The starting design was a 123-residue nanobody set against a polymerase nucleotidyl transferase domain-containing protein from Bacteroidota. All structures and binding outcomes described here came from a structure prediction model, and none was measured.

Target sequence: MIGKELANNIIEVLLPYMPSKIGIFGSYARNENKEGSDLDILISLKKPISLLKLVQLQQTLTDDLGIPVDLVTENSLKNPRLKQFIYHDLVTIYNEEE

Starting nanobody: QVQLQESGGGLVQPGGSLRLSCAASGDISNIPLMGWYRQAPGHQRELVAVKSTRKYAFYTESVKGRFTISRDNARKMVYLQMNSLKPEDTAVYYCNATTLVESGGHYRVKHYWGQGTQVTVSS

Backbone model:
């Protein structure tokens, strides 16, 4: 489970885009992260945003957190096996319906 | 827990300016987002602008370039400077604080709202 301070830093950048869900996957979600690990974030958006905006948000998070961030939209997941793997590890930060 | 009190609403002509203020009851330095929503009659409440604890600010498209949000953690104040006001800006404006609360092994978003202040831009 990620700490509240990290969760706060994530939502202050992403929540204004009205996501339905924000979660962490990968090594941070499994508590296997080491120095230099990427923070893998899954975001589900009610309205699509441009690729340019997505890249800008990823960079803002990287700058603010001081760690590499990989920001993935749910809509971009086309491989069903990868999608199931991500959801198996997913630690939800925000879910508007739960 | 935080209580929010808005002030500065009123009636203005198109093209005019207003400055909204929001006073918070406690420390806001760790509240991830503070800002303003608005609700016009017959519409859903919509986000107008929010300010993070850092330099990041978000504005809805219809107000970019006209509205400026600022946040003064030391004075526990959040401001919305509204310039070049248009009739479509007419709404009740609500101060908002958005926080995370732990629940069942994850976080939930919790909103704190002020009572609202009316802004009317006469056509």
């Amino acid at each position: 489970m990620i700490g509240k301070e990290l969760a706060n830093n994530i939502i202050e950048v992403l929540l204004p885009y009205m996501p339905s869900k924000i979660g962490i996957f990968g090594s941070y979600a499994r508590n296997e992260n080491k120095e230099g690990s990427d923070l893998d974030i899954l975001i589900s958006l009610k309205k699509p945003i441009s690729l340019l905006k997505l890249v800008q948000l990823q960079q803002t998070l990287t700058d603010d957190l001081g760690i590499p961030v990989d920001l993935v939209t749910e809509n971009s997941l086309k491989n069903p096996r990868l999608k199931q793997f991500i959801y198996h590890d997913l630690v939800t930060i925000y879910n508007e319906e739960e | 827990q935080v209580q929010l009190q808005e002030s500065g609403g009123g009636l203005v002509q198109p093209g005019g300016s207003l400055r909204l203020s929001c006073a918070a009851s406690g420390d806001i330095s760790n509240i991830p987002l503070m800002g303003w929503y608005r609700q016009a009659p017959g519409h859903q409440r919509e986000l107008v602008a929010v300010k993070s604890t850092r330099k990041y600010a978000f504005y809805t498209e219809s107000v970019k370039g006209r509205f400026t949000i600022s946040r003064d953690n030391a004075r526990k104040m959040v401001y919305l400077q509204m310039n070049s006001l248009k009739p479509e800006d007419t709404a009740v404006y609500y101060c908002n604080a958005t926080t995370l609360v732990e629940s069942g092994g994850h976080y939930r978003v919790k909103h704190y709202w002020g009572q609202g202040t009316q802004v009317t831009v006469s056509s």

Residues are numbered sequentially along each chain, without an antibody numbering scheme. The nanobody lay along the target's N-terminal helix. In CDR1, P32 and L33 covered target N8, I11, E12, L15 and P16. CDR2 met target E12, V13, P16 and Y17, and its R54 formed a salt bridge with E12, while framework L47 also touched target P16. CDR3 spanned the start of the helix and reached target Y94 and E98 near the C-terminus.

Each variant was built from the best design up to that point, called the parent sequence, and was compared with it.

## Variant 1: Y56→F

In CDR2, Y56 rested against target E12 and V13. Swapping it for phenylalanine, which removed only the hydroxyl, was predicted to be helpful, and the variant became the parent sequence. The ring now lay against target V13, P16 and T60, a largely nonpolar patch that probably suited a ring without a polar tip. Elsewhere, binder E102 gained a salt bridge to target K4, and binder T53 lost its hydrogen bond to target E12.

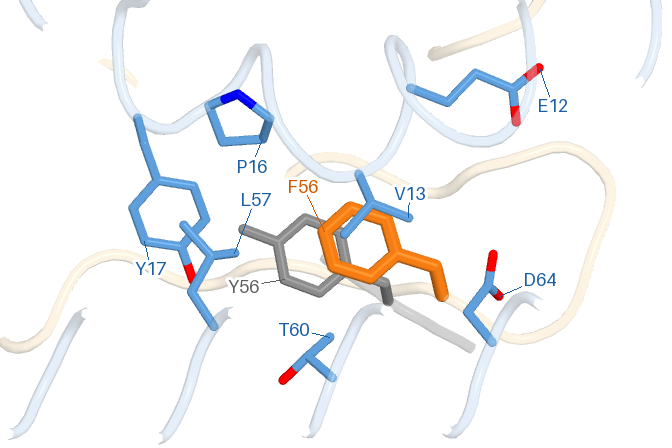
Y56→F is shown with the old side chain in gray, the new one in orange and target residues, including E12, V13, P16 and T60, in blue. Dashes in these pictures mark polar contacts in a single prediction; the text counts only contacts that most of the models share.

## Variant 2: F56→L

Leucine next replaced the ring that touched target V13, P16 and T60. This variant ranked worse and was set aside. Of the three partners, L56 kept only T60, which suggests that a smaller, branched side chain could not span the patch, however hydrophobic it was.

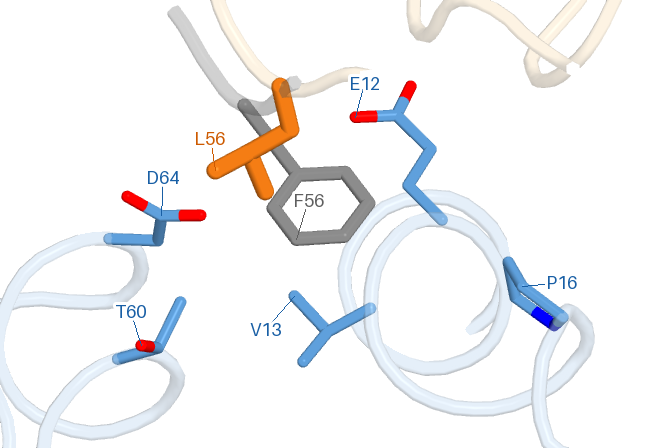
F56→L is shown with target V13, P16 and T60.

## Variant 3: K55→P

In CDR2, K55 was hydrogen-bonded to the backbone of target D63. With proline in its place, the design scored far below the parent sequence. P55 made no lasting target contact, binder R54 lost its salt bridge to target E12, and binder F56 left target P16. Proline restricts the backbone and lacks an amide hydrogen, so it may have distorted the loop that positioned both neighbours.

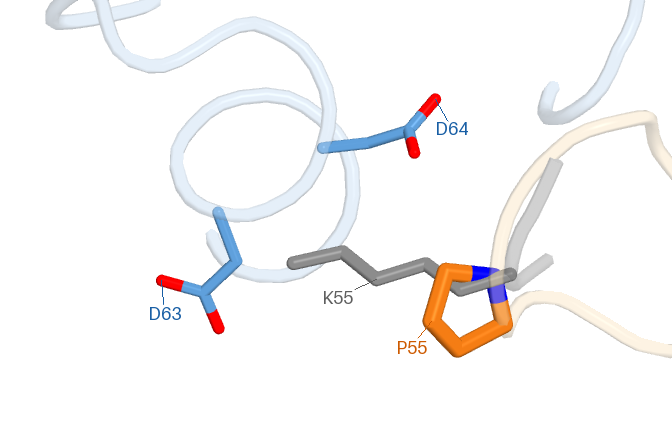
K55→P is shown beside target D63 and D64.

## Variant 4: K55→H, L100→W and H106→F

Three swaps came together. Binder K55 had bonded to the backbone of target D63, while in CDR3, L100 touched target N8 and I11, and H106 lay along target T92 to N95 and E98. The combination ranked far worse.

H55 bonded to target D64, W100 spread over target N8, I11, E12 and L15, and F106 retained only target T92 and N95. Binder Y107 also lost a backbone hydrogen bond to target N95. The bulky tryptophan may have shifted CDR3 away from the target's strand, although no single swap could be blamed.

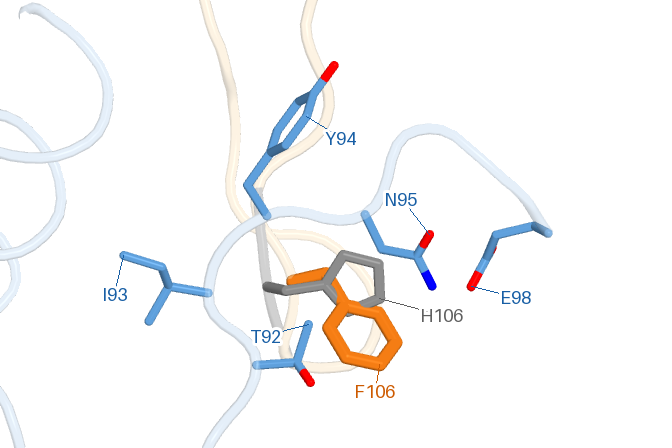
H106→F is shown against target T92 to N95 and E98.

## Variant 5: S103→Q and Y107→W

Both swaps fell in CDR3. In the parent sequence, S103 was hydrogen-bonded to target E98, while Y107 touched target I11 and paired its backbone with those of target I93 and N95. Together the swaps were predicted to be harmful.

Q103 had no stable partner, and W107 moved to target M1, I2, G3, K4 and A7. Giving up the backbone pairing, the kind that joins strands in a β-sheet, was a plausible cost. Binder R54 also lost its salt bridges to target E12 and D64.

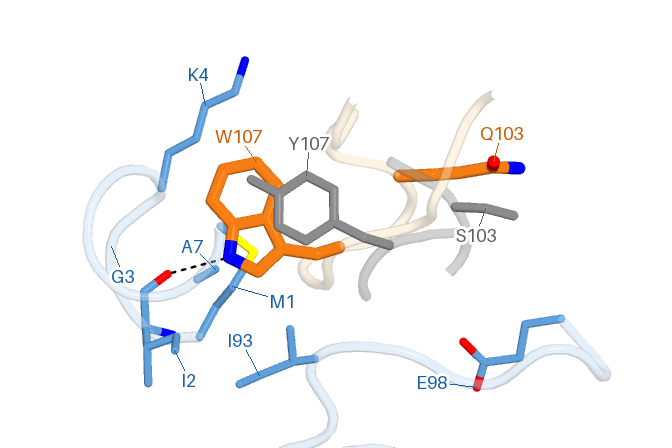
Y107→W and S103→Q are shown with target M1 to K4, A7, I93 and E98.

## Variant 6: K55→P and S103→G

Proline again replaced K55, the partner of target D63, while glycine replaced S103, the partner of target E98. The pair scored below the parent sequence. Both hydrogen bonds disappeared, G103 only grazed E98, and binder R54 again lost its salt bridge to target E12. Loop distortion by proline remained a likely cause, but the contacts did not explain why the penalty was milder than with proline alone.

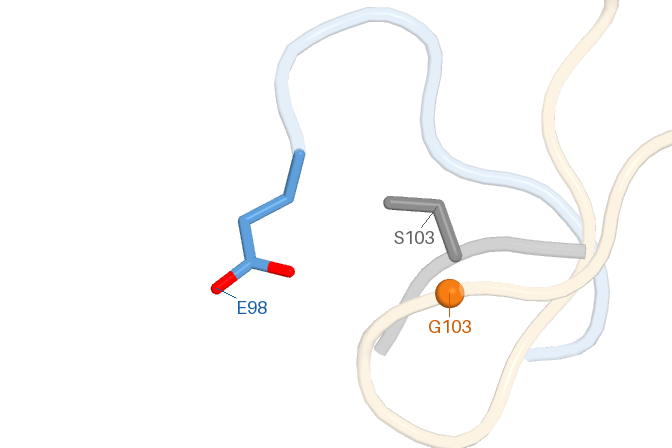
S103→G is shown next to target E98.

## Variant 7: R108→S and V109→P

Farther along CDR3, R108 lay against target E98 and V109 against target L15. The double swap ranked better and was carried forward. S108 kept the E98 contact and added a hydrogen bond to the backbone of target N95, while P109 settled on target Y94 and E96. Proline may have steadied the loop beside the target's strand, though its effect could not be separated from that of the serine. The salt bridge from binder E102 to target K4 was lost and therefore seemed dispensable.

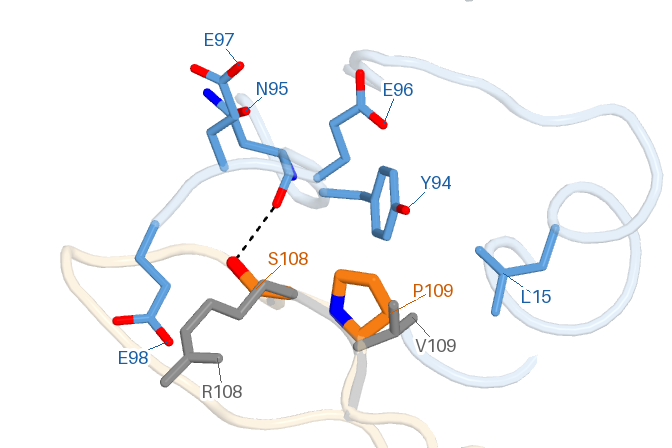
R108→S and V109→P are shown with target L15 and Y94 to E98.

## Variant 8: V50→M, L100→V and Y107→F

Before these swaps, V50 in CDR2 touched target P16, binder L100 covered target N8 and I11, and binder Y107 touched target I11 while pairing with the strand. The variant was predicted to be very harmful. M50 and V100 made only marginal contact, whereas F107 kept the backbone pairing and touched more of the helix. Valine may have been too short to stand in for leucine, or methionine may have fitted poorly beside target P16.

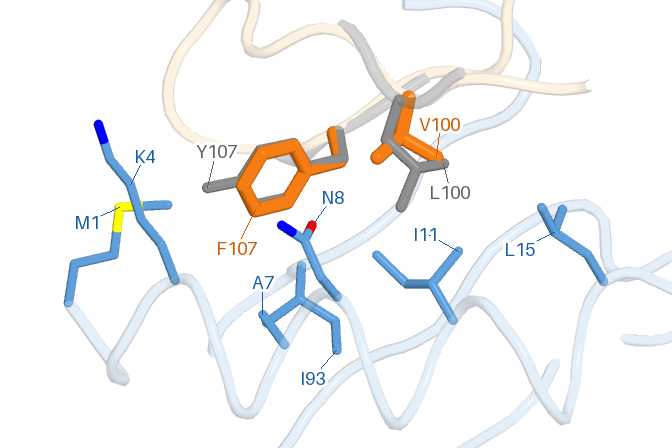
Y107→F and L100→V are shown with target K4, A7, N8, I11, L15 and I93.

## Variant 9: S108→T

This swap added a methyl group to binder S108, which touched target E98 and bonded to the backbone of target N95. It was predicted to be harmless but brought no gain, so serine stayed. T108 kept the E98 contact without the hydrogen bond, implying that this bond contributed little.

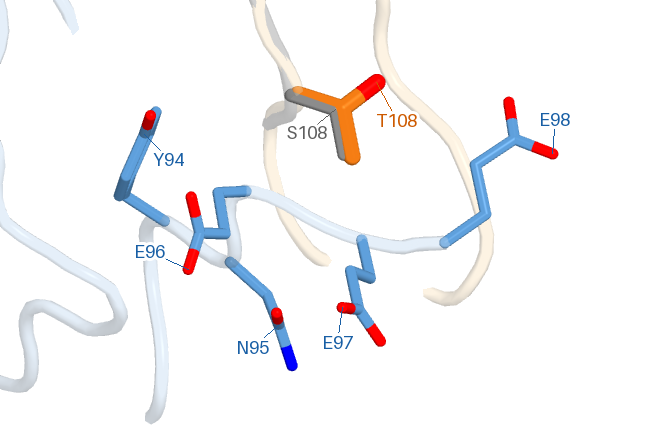
S108→T is shown alongside target Y94 to E98.

## Variant 10: S52→V

In CDR2, S52 only brushed target E12. With valine there, the design ranked about level with the parent sequence, which was retained. V52 made fuller contact with E12, but binder R54 lost its links to target N9 and E12, while binder K55 gained links to target N9 and D64. These gains and losses may have roughly cancelled.

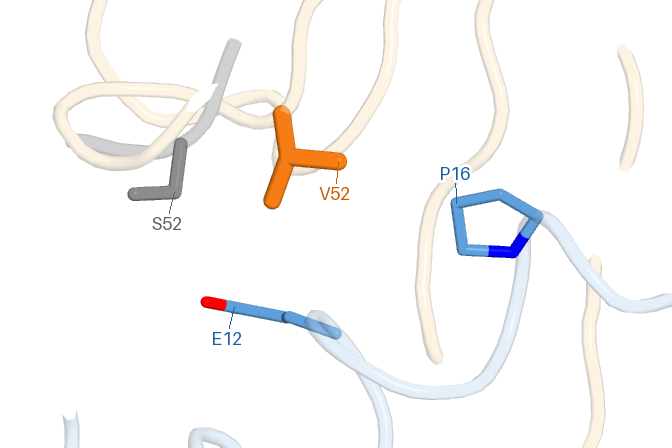
S52→V is shown near target E12 and P16.

## Variant 11: L33→R

Arginine replaced L33, which rested on target E12 and L15 from CDR1. The result scored far below the parent sequence. R33 touched target L15 and bonded to its backbone, yet formed no salt bridge with the nearby E12. Binder L47 lost target P16, and binder L100 lost target N8. A long, charged side chain was probably hard to accommodate in this nonpolar part of the interface.

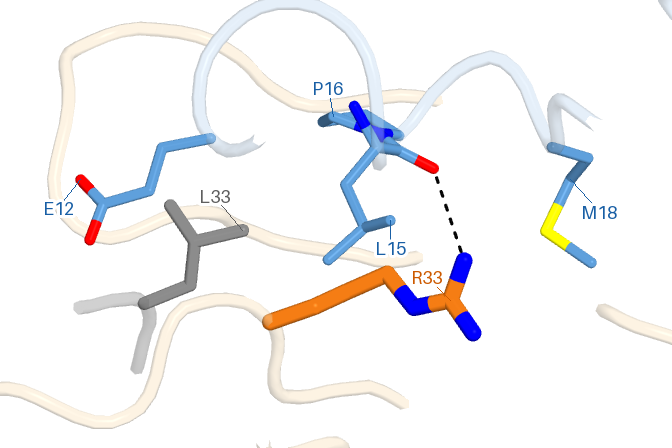
L33→R is shown with target E12, L15, P16 and M18.

## Variant 12: P32→N, F58→W and H106→V

Each CDR received one swap. Binder P32 had touched target E12, F58 had lain on target P16 and Y17, and H106 had run along target T92 to N95. This variant scored above the parent sequence and replaced it.

N32 kept the E12 contact and added hydrogen bonds to target N8 and E12, which a proline side chain cannot make. W58 covered the same two residues with a larger ring, and V106 held target T92, Y94 and N95. Binder S108 lost its bond to target N95. The new polar contacts offered a reasonable explanation, but none of the swaps was tested alone.

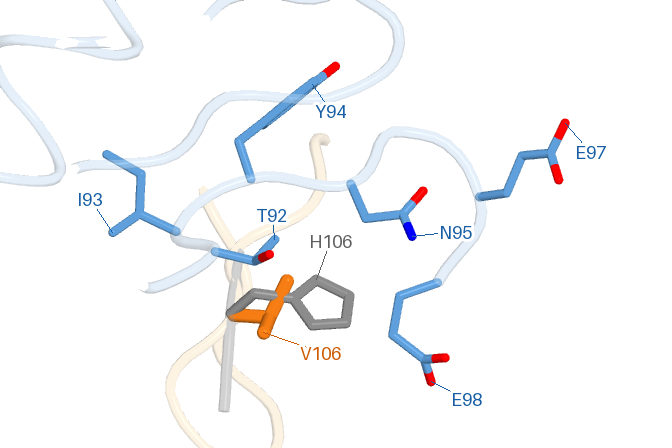
H106→V is shown against target T92 to N95, E97 and E98.

## Variant 13: G105→Y

G105 in CDR3 scarcely reached target T92 and I93. Introducing tyrosine left the ranking essentially unchanged, and the swap was not kept. The ring found target M1, but a contact with the probably mobile end of the chain appeared to be worth little.

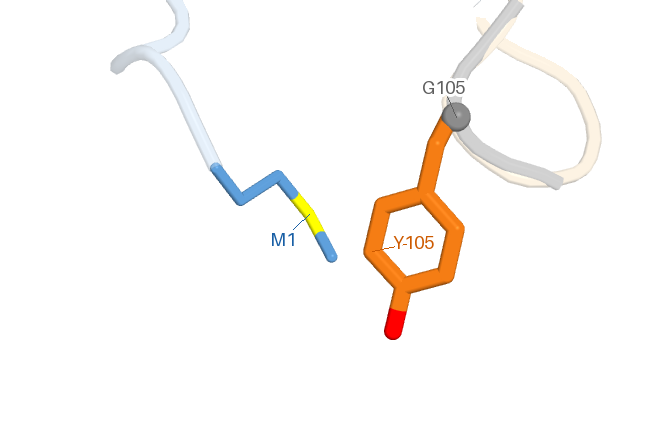
G105→Y is shown beside target M1.

## Variant 14: V106→A and Y107→F

Binder V106 touched target T92, Y94 and N95, and its neighbour Y107 touched target A7 and I11 while pairing with target I93 and N95. Trimming both side chains was predicted to be harmless, and the parent sequence stood. A106 touched target T92 and I93, while F107 preserved the pairing and added target K4 and N8. This segment may have relied more on its backbone than on its exact side chains. The result also pointed toward V50→M or L100→V as the source of the loss in variant 8.

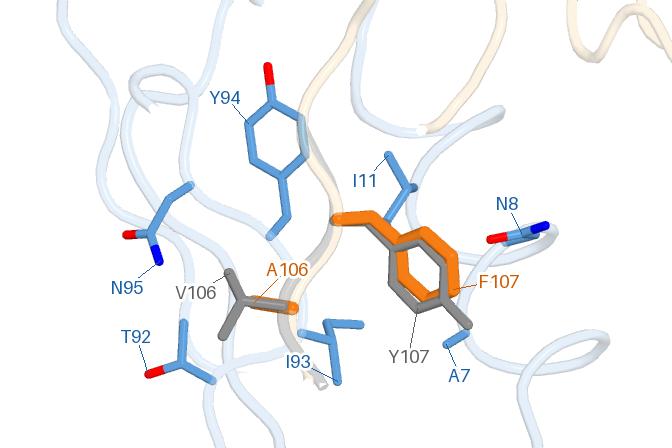
Y107→F and V106→A are shown with target A7, N8, I11 and T92 to N95.

## Variant 15: R54→N, F56→R and L100→V

Binder R54 bonded to target N9 and formed salt bridges with target E12 and D64. Binder F56 covered target V13, P16 and T60, and binder L100 lay on target N8 and I11. With all three swapped, the design ranked far worse.

N54 and V100 hardly reached the target. R56 formed a salt bridge with target D64 but left V13 and P16, and binder N32 lost its hydrogen bonds. One new charge pair apparently could not make up for these losses, though the share due to each swap was unknown.

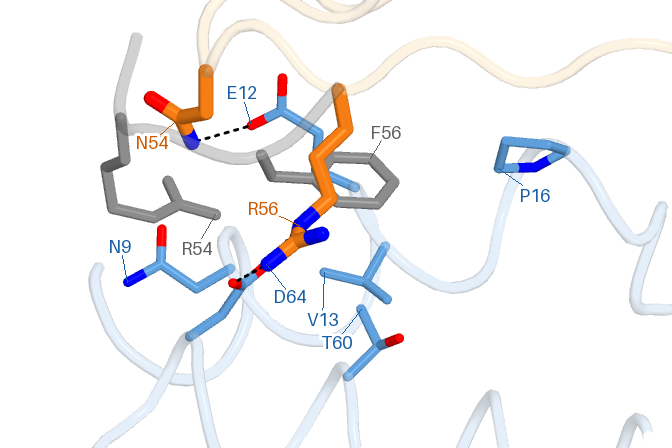
F56→R and R54→N are shown with target N9, E12, V13, P16, T60 and D64.

## Variant 16: L33→V

Binder L33, still against target E12 and L15, was shortened to valine. The variant scored about the same as the parent sequence and was not adopted. V33 kept E12 but lost L15, while binder V50 gained contact with target P16. Taken with the arginine result, this suggested that the position tolerated a smaller nonpolar residue much more readily than a long, charged one.

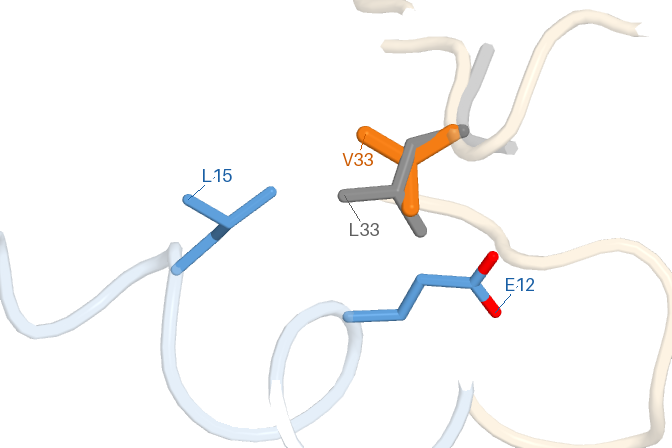
L33→V is shown with target E12 and L15.

## The final design and the target's preferences

The best design overall was variant 12, which carried P32→N, Y56→F, F58→W, H106→V, R108→S and V109→P. It ranked far better than the starting nanobody, and its interface was predicted with confidence.

Final nanobody: QVQLQESGGGLVQPGGSLRLSCAASGDISNINLMGWYRQAPGHQRELVAVKSTRKFAWYTESVKGRFTISRDNARKMVYLQMNSLKPEDTAVYYCNATTLVESGGVYSPKHYWGQGTQVTVSS

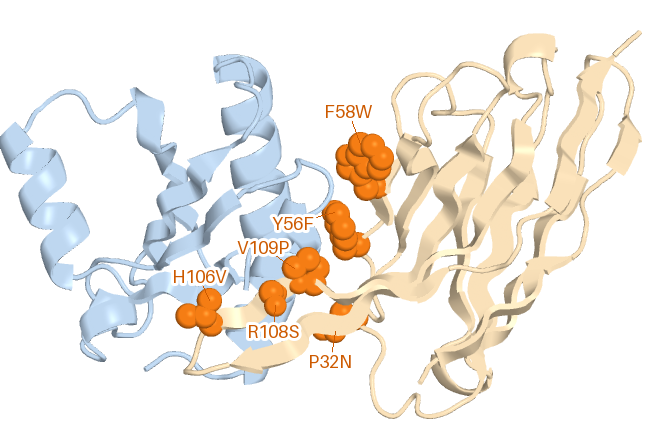
The whole final complex is shown with the target in pale blue, the binder in pale orange and the side chains that differ from the start as orange spheres.

The predictions favored a binder that held both the target's N-terminal helix and its C-terminal strand. The clearest preference was for phenylalanine at binder position 56, over target V13, P16 and T60, where it ranked better than tyrosine or leucine. Nonpolar cover continued with an aromatic ring at 58 on target P16 and Y17, leucine or valine at 33, and leucine at 100 on target N8 and I11. The target's polar N8, N9, E12 and D64 were met by asparagine at 32 and arginine at 54.

Along the strand, the predictions favored tyrosine or phenylalanine at binder 107, with its backbone paired to target I93 and N95. This residue was flanked by valine or alanine at 106, serine or threonine at 108, and proline at 109. Support for most of these choices came from combined swaps or from contacts alone.

The swaps most clearly predicted to be harmful were proline at 55, arginine at 33 and leucine at 56. Every variant that replaced binder L100 or R54, or put tryptophan at 107, also ranked worse, though always in company with other swaps.